# Designing an antibody against the antiterminator Rof

The target is Rof, a transcriptional antiterminator from Cyclonatronum; the sequence here may be one domain of the protein. The site spans a helical stretch, neighbouring strands and nearby loops, and mixes acidic, basic and hydrophobic side chains.

Target sequence: MSESEAPYTPIACALYDELERLAIRREEVRIVFRDLGQEHSRTDVIADVFSRDKQEFIKLKSGMEIRLDRLVSAGGIRFAGDHC

Starting antibody Fv: VH: QVQLQQSDAELVKPGASVKISCKASGYNISEHIMHWAKQKPEQGLEWIGYIRPNNGNTKYNEKFKGKATLTADKSSSTAYMQLNSLTSEDSAVYFCKRTFLFHWGQGTTLTVSS VL: DIQMTQSPASLSVSVGETVTITCRASENINNDLAWYQQKQGKSPQLLVYAASKLADGVPSRFSGSGSGTQYSLKINSLQSEDFGSYYCQHLDRYPWTFGGGTRLEIK

Predicted starting complex, target first:
Amino acid sequence: MSESEAPYTPIACALYDELERLAIRREEVRIVFRDLGQEHSRTDVIADVFSRDKQEFIKLKSGMEIRLDRLVSAGGIRFAGDHC
Amino acid sequence: QVQLQQSDAELVKPGASVKISCKASGYNISEHIMHWAKQKPEQGLEWIGYIRPNNGNTKYNEKFKGKATLTADKSSSTAYMQLNSLTSEDSAVYFCKRTFLFHWGQGTTLTVSS
Amino acid sequence: DIQMTQSPASLSVSVGETVTITCRASENINNDLAWYQQKQGKSPQLLVYAASKLADGVPSRFSGSGSGTQYSLKINSLQSEDFGSYYCQHLDRYPWTFGGGTRLEIK
């Protein structure tokens, strides 16, 4: 089973609020996320934070979309398993 | 294009309740947070709170807990704010806005008159 | 809660003049500050976000500056359409709070 097919686990409300703050700033930040069992890192701008089909995502300026439960960190903020 | 259309001005008596609507067009309301704000000439602008229509979660400014209740109806693409136990202090213009849409609904004037 | 102190409360100025409006935050807000223009009877319109970034379509005679707790909005060569009210807002954390506003009137 690929990680893209796993059920979505919502992140904590406070962490969602932090992602919105980063998106409002429109500044380049370091984003670390997991995909296919591996960590990836890139520097990009969070352009949008949105929901689709009861799942939540960030959209990067590059066009990449990352489901929030795949985030390890963004802009120095770490994402734990706490839920909203 | 994205637009937020609010309900018409209201004239109500103290002690009543009112429900102000904010209809979104040009996007799916469940995709983004909706914020609400209050404006009085002498007190300026105050943030009331938000709702995440996707799941119904809310966050309120402590000043408005118990006064305002935020809801949303995904099928009609409409967010609502109910204000209870109205007094003259609630007379104001109320706005809805989306976080990443940097302009606001047109505003709804509420007048509470004895 | 972070208090935003905006000054002046009002200004009477002529077309062509340069205007500076200030906001002071009671705590560091990390440049998470927006400026709005509001015409009478209308909703606020975004001018500046992130302290210094102009919103799309805003004329370059507007500029924002500042950091930490001190922020300013400058309007160079004021035009007749610039009269109205101006508000700052911090977005660093909840609750979001606004400055008290500045009413800009034609002399």

Antibody residues are marked heavy or light and numbered sequentially along each chain. All structures and binding effects described here come from computation, not experiment. Each mutant is built on the working design, the best so far, and compared with it.

## Heavy-chain loops along the helix and strands

What does heavy Lys59→Arg do? The lysine, in CDR-H2, forms a salt bridge with Asp17 of the target's helix. Predicted affinity is about the same, so lysine stays. Arginine makes the same bridge, suggesting that either positive side chain serves.

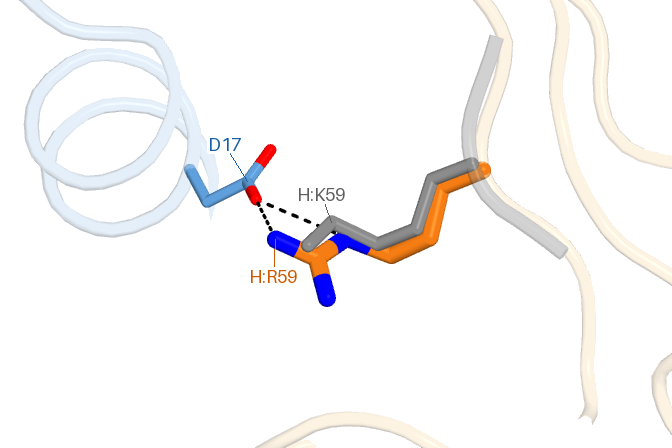
Heavy Lys59→Arg beside target Asp17, with the old side chain gray, the new one orange and the target blue. Throughout, dashed lines are the polar contacts of just the one model drawn; the text follows the consensus of the predictions, so the two can differ.

How does heavy Glu31→Ile/His32→Tyr fare? In CDR-H1, the backbone of Glu31 hydrogen-bonds to that of target Ser51, while His32 hydrogen-bonds to Asp48 and rests against Phe50. By the model, this mutant is less likely to bind, and it is dropped. It cannot be placed reliably on the target, so its contacts are unknown. Tyrosine may be too long for the histidine's place, but either replacement could be responsible.

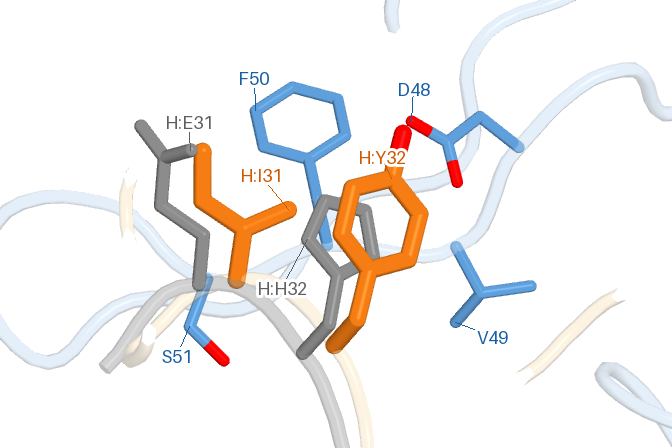
Heavy Glu31→Ile/His32→Tyr laid onto the working design's pose, with target Asp48, Val49, Phe50 and Ser51.

What comes of heavy Arg52→Tyr/light Tyr49→Gln? Heavy Arg52, in CDR-H2, lies against target Tyr16, and light Tyr49, a framework residue, against target Arg26. Predicted affinity is far lower, and neither replacement is kept. No dependable binding arrangement emerges. Both original side chains have flat groups suited to arginine–aromatic contacts, and losing either pairing might account for the drop.

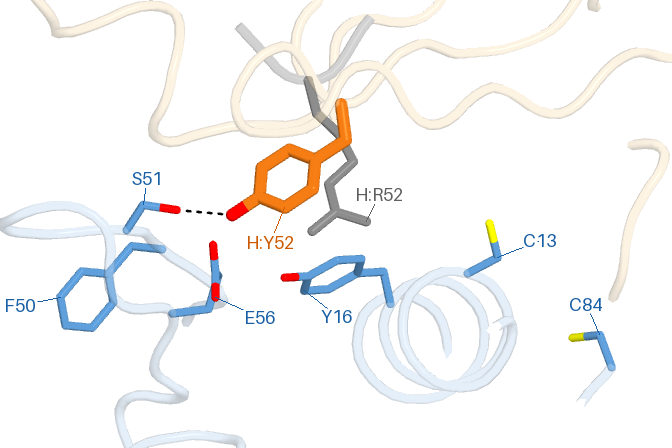
Heavy Arg52→Tyr among target Cys13, Tyr16, Phe50, Ser51, Glu56 and Cys84.

What is the effect of heavy Glu31→Lys/Thr99→Arg? Glu31 has its backbone bond to target Ser51, and Thr99, in CDR-H3, hydrogen-bonds to Glu20 and touches Ile24. The model makes this mutant more likely to bind, and it becomes the working design. Lys31 keeps the backbone bond and leans on Phe50, while Arg99 forms salt bridges with Glu20 and Asp48. Heavy Asn54 gains contact with target Lys54, though heavy Phe100 leaves Glu20 and Ala23 and light Asn30 loses a bond to Arg25. Added positive charge plausibly suits this acidic patch, but the credit belongs to the pair.

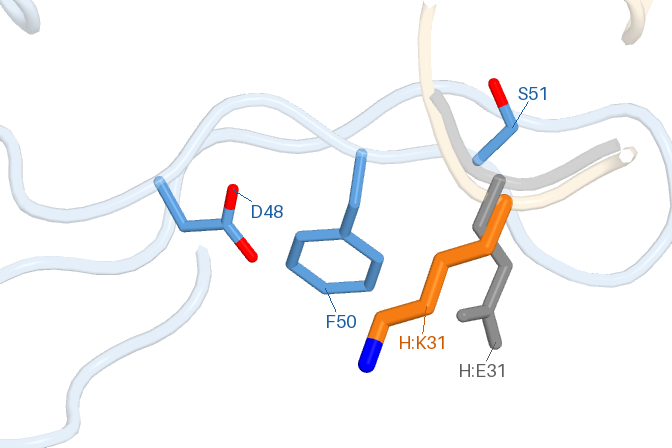
Heavy Glu31→Lys near target Asp48, Phe50 and Ser51.

What happens with heavy Asn54→Leu? This CDR-H2 asparagine touches target Lys54 and Glu56. Predicted affinity is higher, and the leucine is carried forward. It retains those neighbours and also meets Tyr8, Pro10 and Gln55; elsewhere, light Lys53 gains a hydrogen bond to the backbone of target Arg26. The rings of Tyr8 and Pro10, together with the carbon stems of the polar residues, probably offer a surface that suits a hydrophobic side chain.

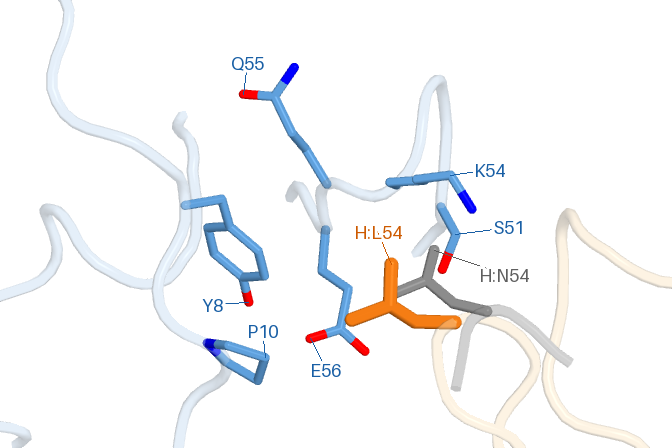
Heavy Asn54→Leu with target Tyr8, Pro10, Ser51, Lys54, Gln55 and Glu56.

## Both chains around the helix

Where does heavy Tyr50→Arg/light Asp32→Glu lead? Heavy Tyr50, in CDR-H2, lies against target Asp17 and hydrogen-bonds to it. Light Asp32, in CDR-L1, touches Arg21 and Arg25 and forms a salt bridge with the latter. The mutant is less likely to bind, by the model, and is set aside. Arg50 bridges to Asp17, but heavy Lys59 loses its own bridge there, so the new charge may merely displace an existing partner. Glu32 holds Arg25 but leaves Arg21, which pairs with light Asp92 instead. Heavy Leu54 also loses Gln55, and light Lys53 its bond to Arg26.

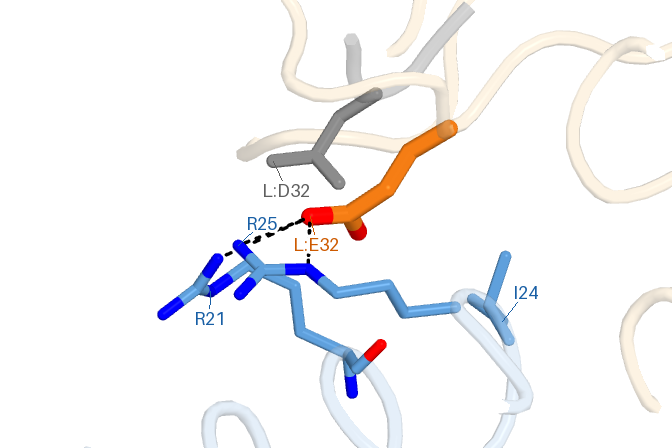
Light Asp32→Glu beside target Arg21, Ile24 and Arg25.

What about heavy Phe100→Gly/light Asp92→Glu? Heavy Phe100, in CDR-H3, sits against target Ile24, and light Asp92, in CDR-L3, only grazes Arg21. Predicted affinity rises, and both replacements enter the working design. Neither new residue does much directly: Gly100 just brushes Glu20, and Glu92 remains marginal at Arg21. However, heavy Ile33 now meets Tyr16 and Glu20, and heavy His35 hydrogen-bonds to Glu20, which heavy Arg99 releases. Removing the ring may let the helix settle against the heavy chain, although the glycine is not tested alone.

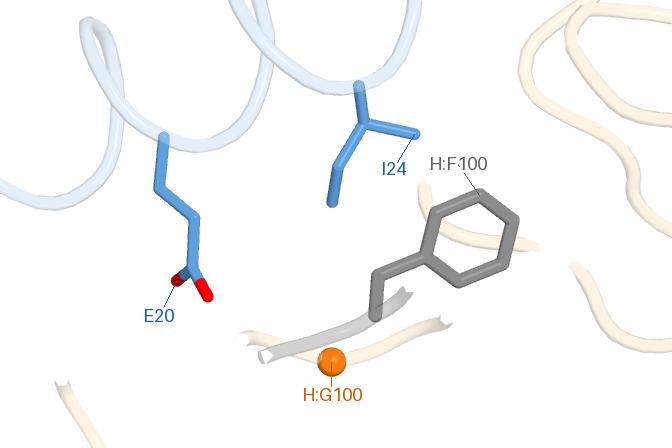
Heavy Phe100→Gly near target Glu20 and Ile24.

## The first and second heavy-chain loops

What does heavy Lys31→His/Asn57→Trp bring? Lys31 contacts target Phe50 and the Ser51 backbone, and Asn57, in CDR-H2, touches Cys13. The model finds the mutant about as likely to bind, so the working design stands. His31 keeps the backbone bond but loses Phe50. Trp57 spreads over Pro10, Cys13 and Cys84, and light Trp96 gains contact with Glu20. Gains and losses may cancel, or neither may matter much.

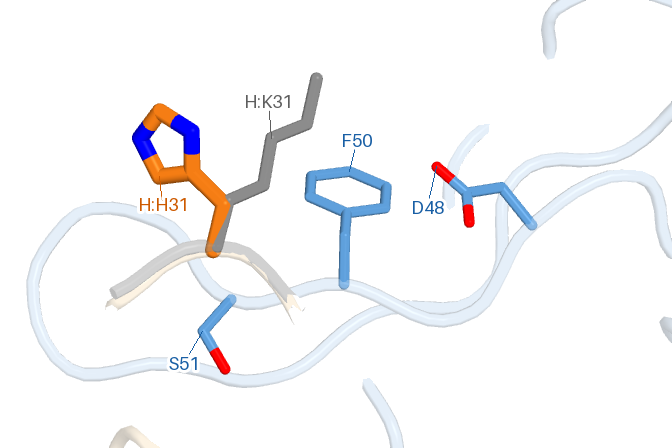
Heavy Lys31→His with target Asp48, Phe50 and Ser51.

How does the design respond to heavy Arg52→Trp/Lys59→Asp? Arg52 now hydrogen-bonds to the backbone of target Ile11, lies against Tyr16 and forms a salt bridge with Glu56. Lys59 pairs with Asp17. By the model, the mutant is far less likely to bind, and it is discarded. Its position on the target is too uncertain to read contacts from. Tryptophan cannot supply arginine's charge, and aspartate would face the like-charged Asp17, so either could be costly.

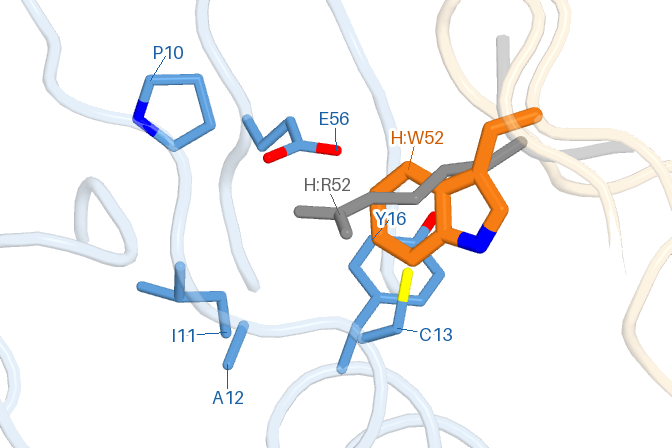
Heavy Arg52→Trp laid onto the working design's pose, with target Pro10, Ile11, Ala12, Cys13, Tyr16 and Glu56.

## The third heavy-chain loop and the end of the helix

What follows from heavy Gly100→Phe/light Lys53→Tyr? The glycine scarcely reaches target Glu20, while light Lys53, in CDR-L2, hydrogen-bonds to the backbone of Arg25 and Arg26. Predicted affinity is lower, so glycine and lysine remain. Phe100 meets Ala23 and Ile24, and heavy Arg99 regains Glu20, but the contacts of heavy Ile33 and His35 that arrived with the glycine vanish. Tyr53 rests on Arg26 without the lysine's bonds, while light Tyr49 gains a hydrogen bond to Arg26 and light Asn30 touches Arg25. The reversal fits the idea that bulk at heavy 100 hinders seating, though the light-chain replacement may contribute.

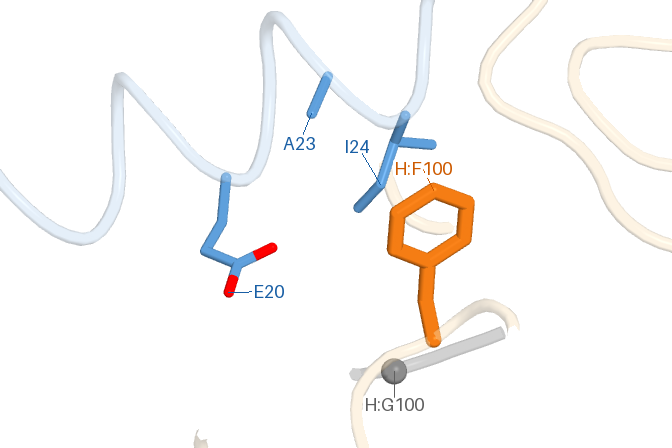
Heavy Gly100→Phe beside target Glu20, Ala23 and Ile24.

What does heavy Phe102→Gln change? This CDR-H3 phenylalanine makes only glancing contact with target Arg26. The mutant is more likely to bind, by the model, and takes over as the working design. Gln102 has no lasting contact with the target. Heavy Arg99, however, now lies against Val49 and is no longer close to the like-charged Arg26, while heavy Ile33 loses Glu20 and light Leu91 loses Ile24. The benefit seems indirect, perhaps a loop adjustment that eases repulsion.

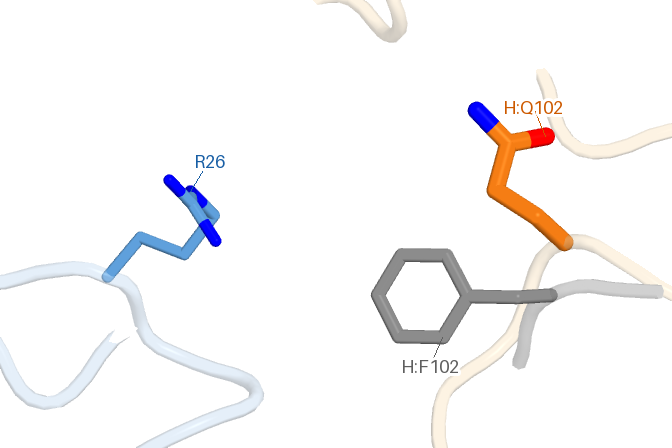
Heavy Phe102→Gln near target Arg26.

## The first loop of each chain

How does heavy Lys31→His/light Asn30→Glu compare? Heavy Lys31 touches target Phe50 and bonds to the Ser51 backbone; light Asn30, in CDR-L1, hydrogen-bonds through its own backbone to Arg25. Predicted affinity is essentially unchanged, and the pair is not adopted. His31 again gives up Phe50, but both backbone bonds survive, probably because they depend little on the side chains. Glu30 forms no salt bridge despite the nearby arginine.

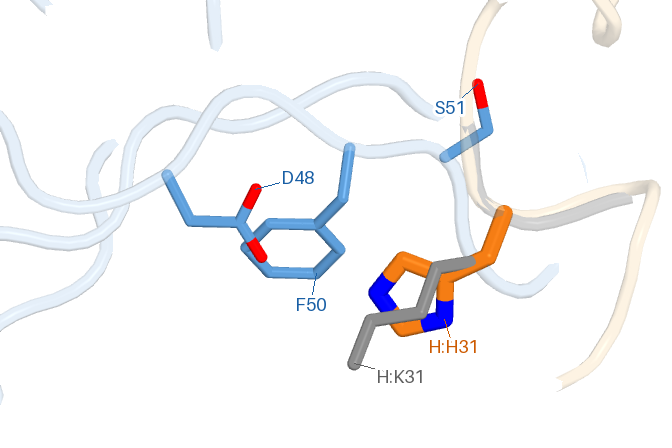
Heavy Lys31→His alongside target Asp48, Phe50 and Ser51.

What results from heavy His32→Asn? The histidine hydrogen-bonds to target Asp48 and lies against Asp48 and Phe50. The model sees little difference in the likelihood of binding, so histidine stays. Asparagine keeps the Asp48 bond and trades the ring's packing for a hydrogen bond to the Val49 backbone, while heavy Lys31 gains a salt bridge with Asp48. A compact hydrogen-bonding side chain appears sufficient here.

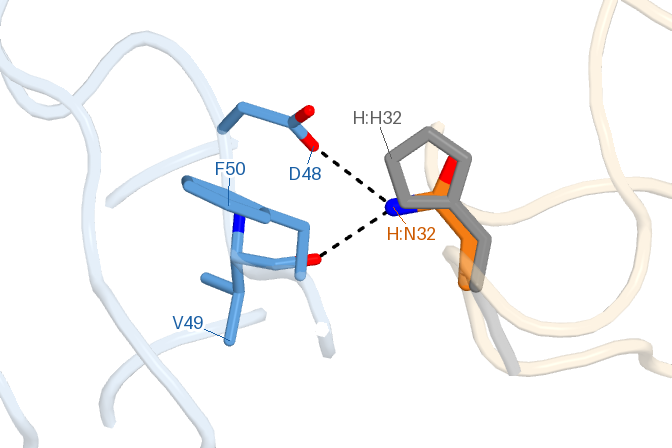
Heavy His32→Asn with target Asp48, Val49 and Phe50.

## Light-chain loops facing the helix

What happens with light Trp96→Lys? This CDR-L3 tryptophan rests against target Ile24. Predicted affinity holds about level, and tryptophan is retained. Lysine makes no persistent target contact, which suggests that the direct contact with Ile24 is dispensable.

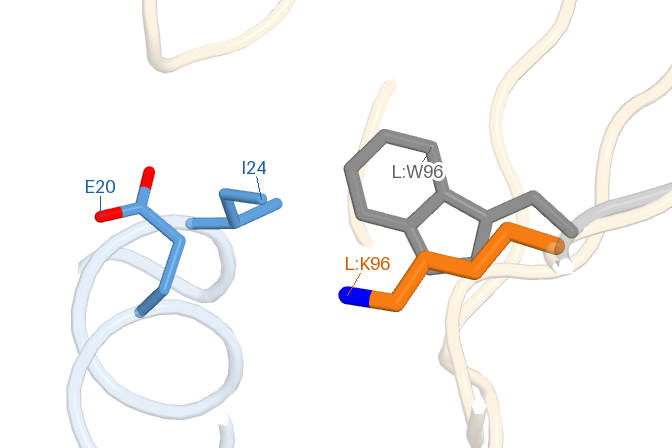
Light Trp96→Lys near target Glu20 and Ile24.

And with light Trp96→Ser? The starting point is the same ring against target Ile24. By the model, this mutant is far less likely to bind, and it is rejected. Serine has no persistent target contact either, and heavy Arg99 loses Val49. Losing Ile24 cannot explain the gap between serine and lysine. This position commonly lies where heavy and light chains meet, so a long side chain may fill space and support CDR-H3 in a way serine cannot.

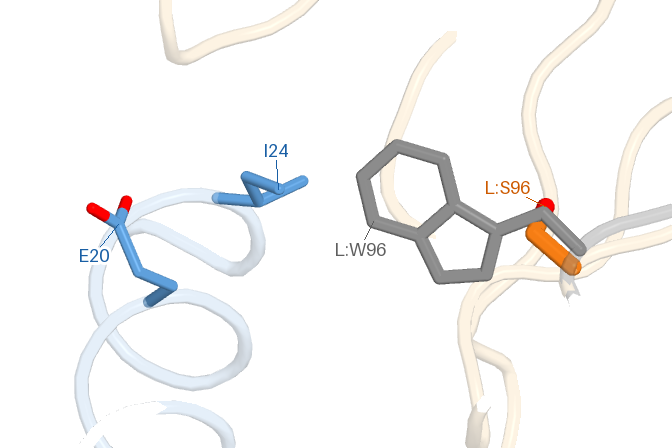
Light Trp96→Ser near target Glu20 and Ile24.

What does light Asn30→Lys do? The asparagine's backbone hydrogen-bonds to target Arg25. Predicted affinity stays about the same, and asparagine remains. Lysine preserves the bond, as glutamate does, so side-chain charge seems to matter little here.

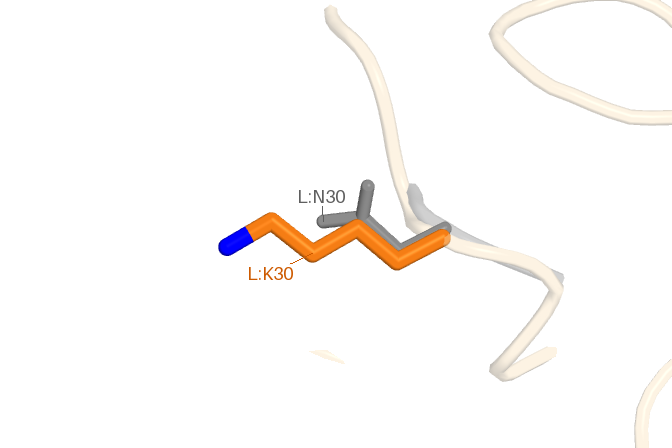
Light Asn30→Lys, with no target residue close enough to be drawn.

## The whole interface

The best design carries heavy Glu31→Lys/Asn54→Leu/Thr99→Arg/Phe100→Gly/Phe102→Gln and light Asp92→Glu. Its predicted affinity is far higher than that of the starting design, and its interface is modelled with confidence.

Final sequence: VH: QVQLQQSDAELVKPGASVKISCKASGYNISKHIMHWAKQKPEQGLEWIGYIRPLNGNTKYNEKFKGKATLTADKSSSTAYMQLNSLTSEDSAVYFCKRRGLQHWGQGTTLTVSS VL: DIQMTQSPASLSVSVGETVTITCRASENINNDLAWYQQKQGKSPQLLVYAASKLADGVPSRFSGSGSGTQYSLKINSLQSEDFGSYYCQHLERYPWTFGGGTRLEIK

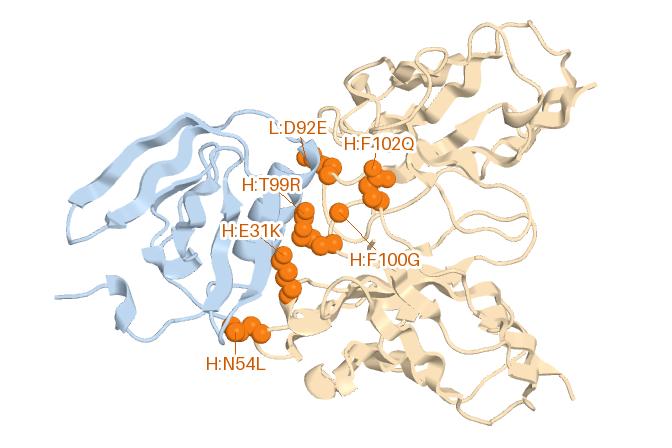
The final complex, with the target pale blue, the antibody pale orange and the side chains that differ from the start as orange spheres.

What does this target want from a binder? The predictions favor positive heavy-chain residues facing its acidic groups: Arg52 at Glu56, lysine or arginine at position 59 for Asp17, and Arg99 at Asp48. Heavy Tyr50 and light Tyr94 also meet Asp17. Along the target's strand, heavy 31 supplies a backbone bond to Ser51, and heavy 32 suits a compact polar residue that bonds to Asp48. The clearest packing gain is hydrophobic heavy Leu54, against target Tyr8 and Pro10.

At the helix's basic end, the favored design pairs light Asp32 with Arg21 and Arg25, lays light Tyr49 against Arg25 and Arg26, and uses light Lys53 to bind their backbone and Glu27. Heavy Leu101 and light Trp96 cover target Ile24, while light 30 tolerates either charge.

The predictions argue against shrinking light 96 to serine, and prefer glutamine to phenylalanine at heavy 102. More tentatively, since the evidence comes from paired replacements, they argue against aromatic residues at heavy 52 or 100, tyrosine at heavy 32, an acid at heavy 59, and a second positive side chain competing for target Asp17.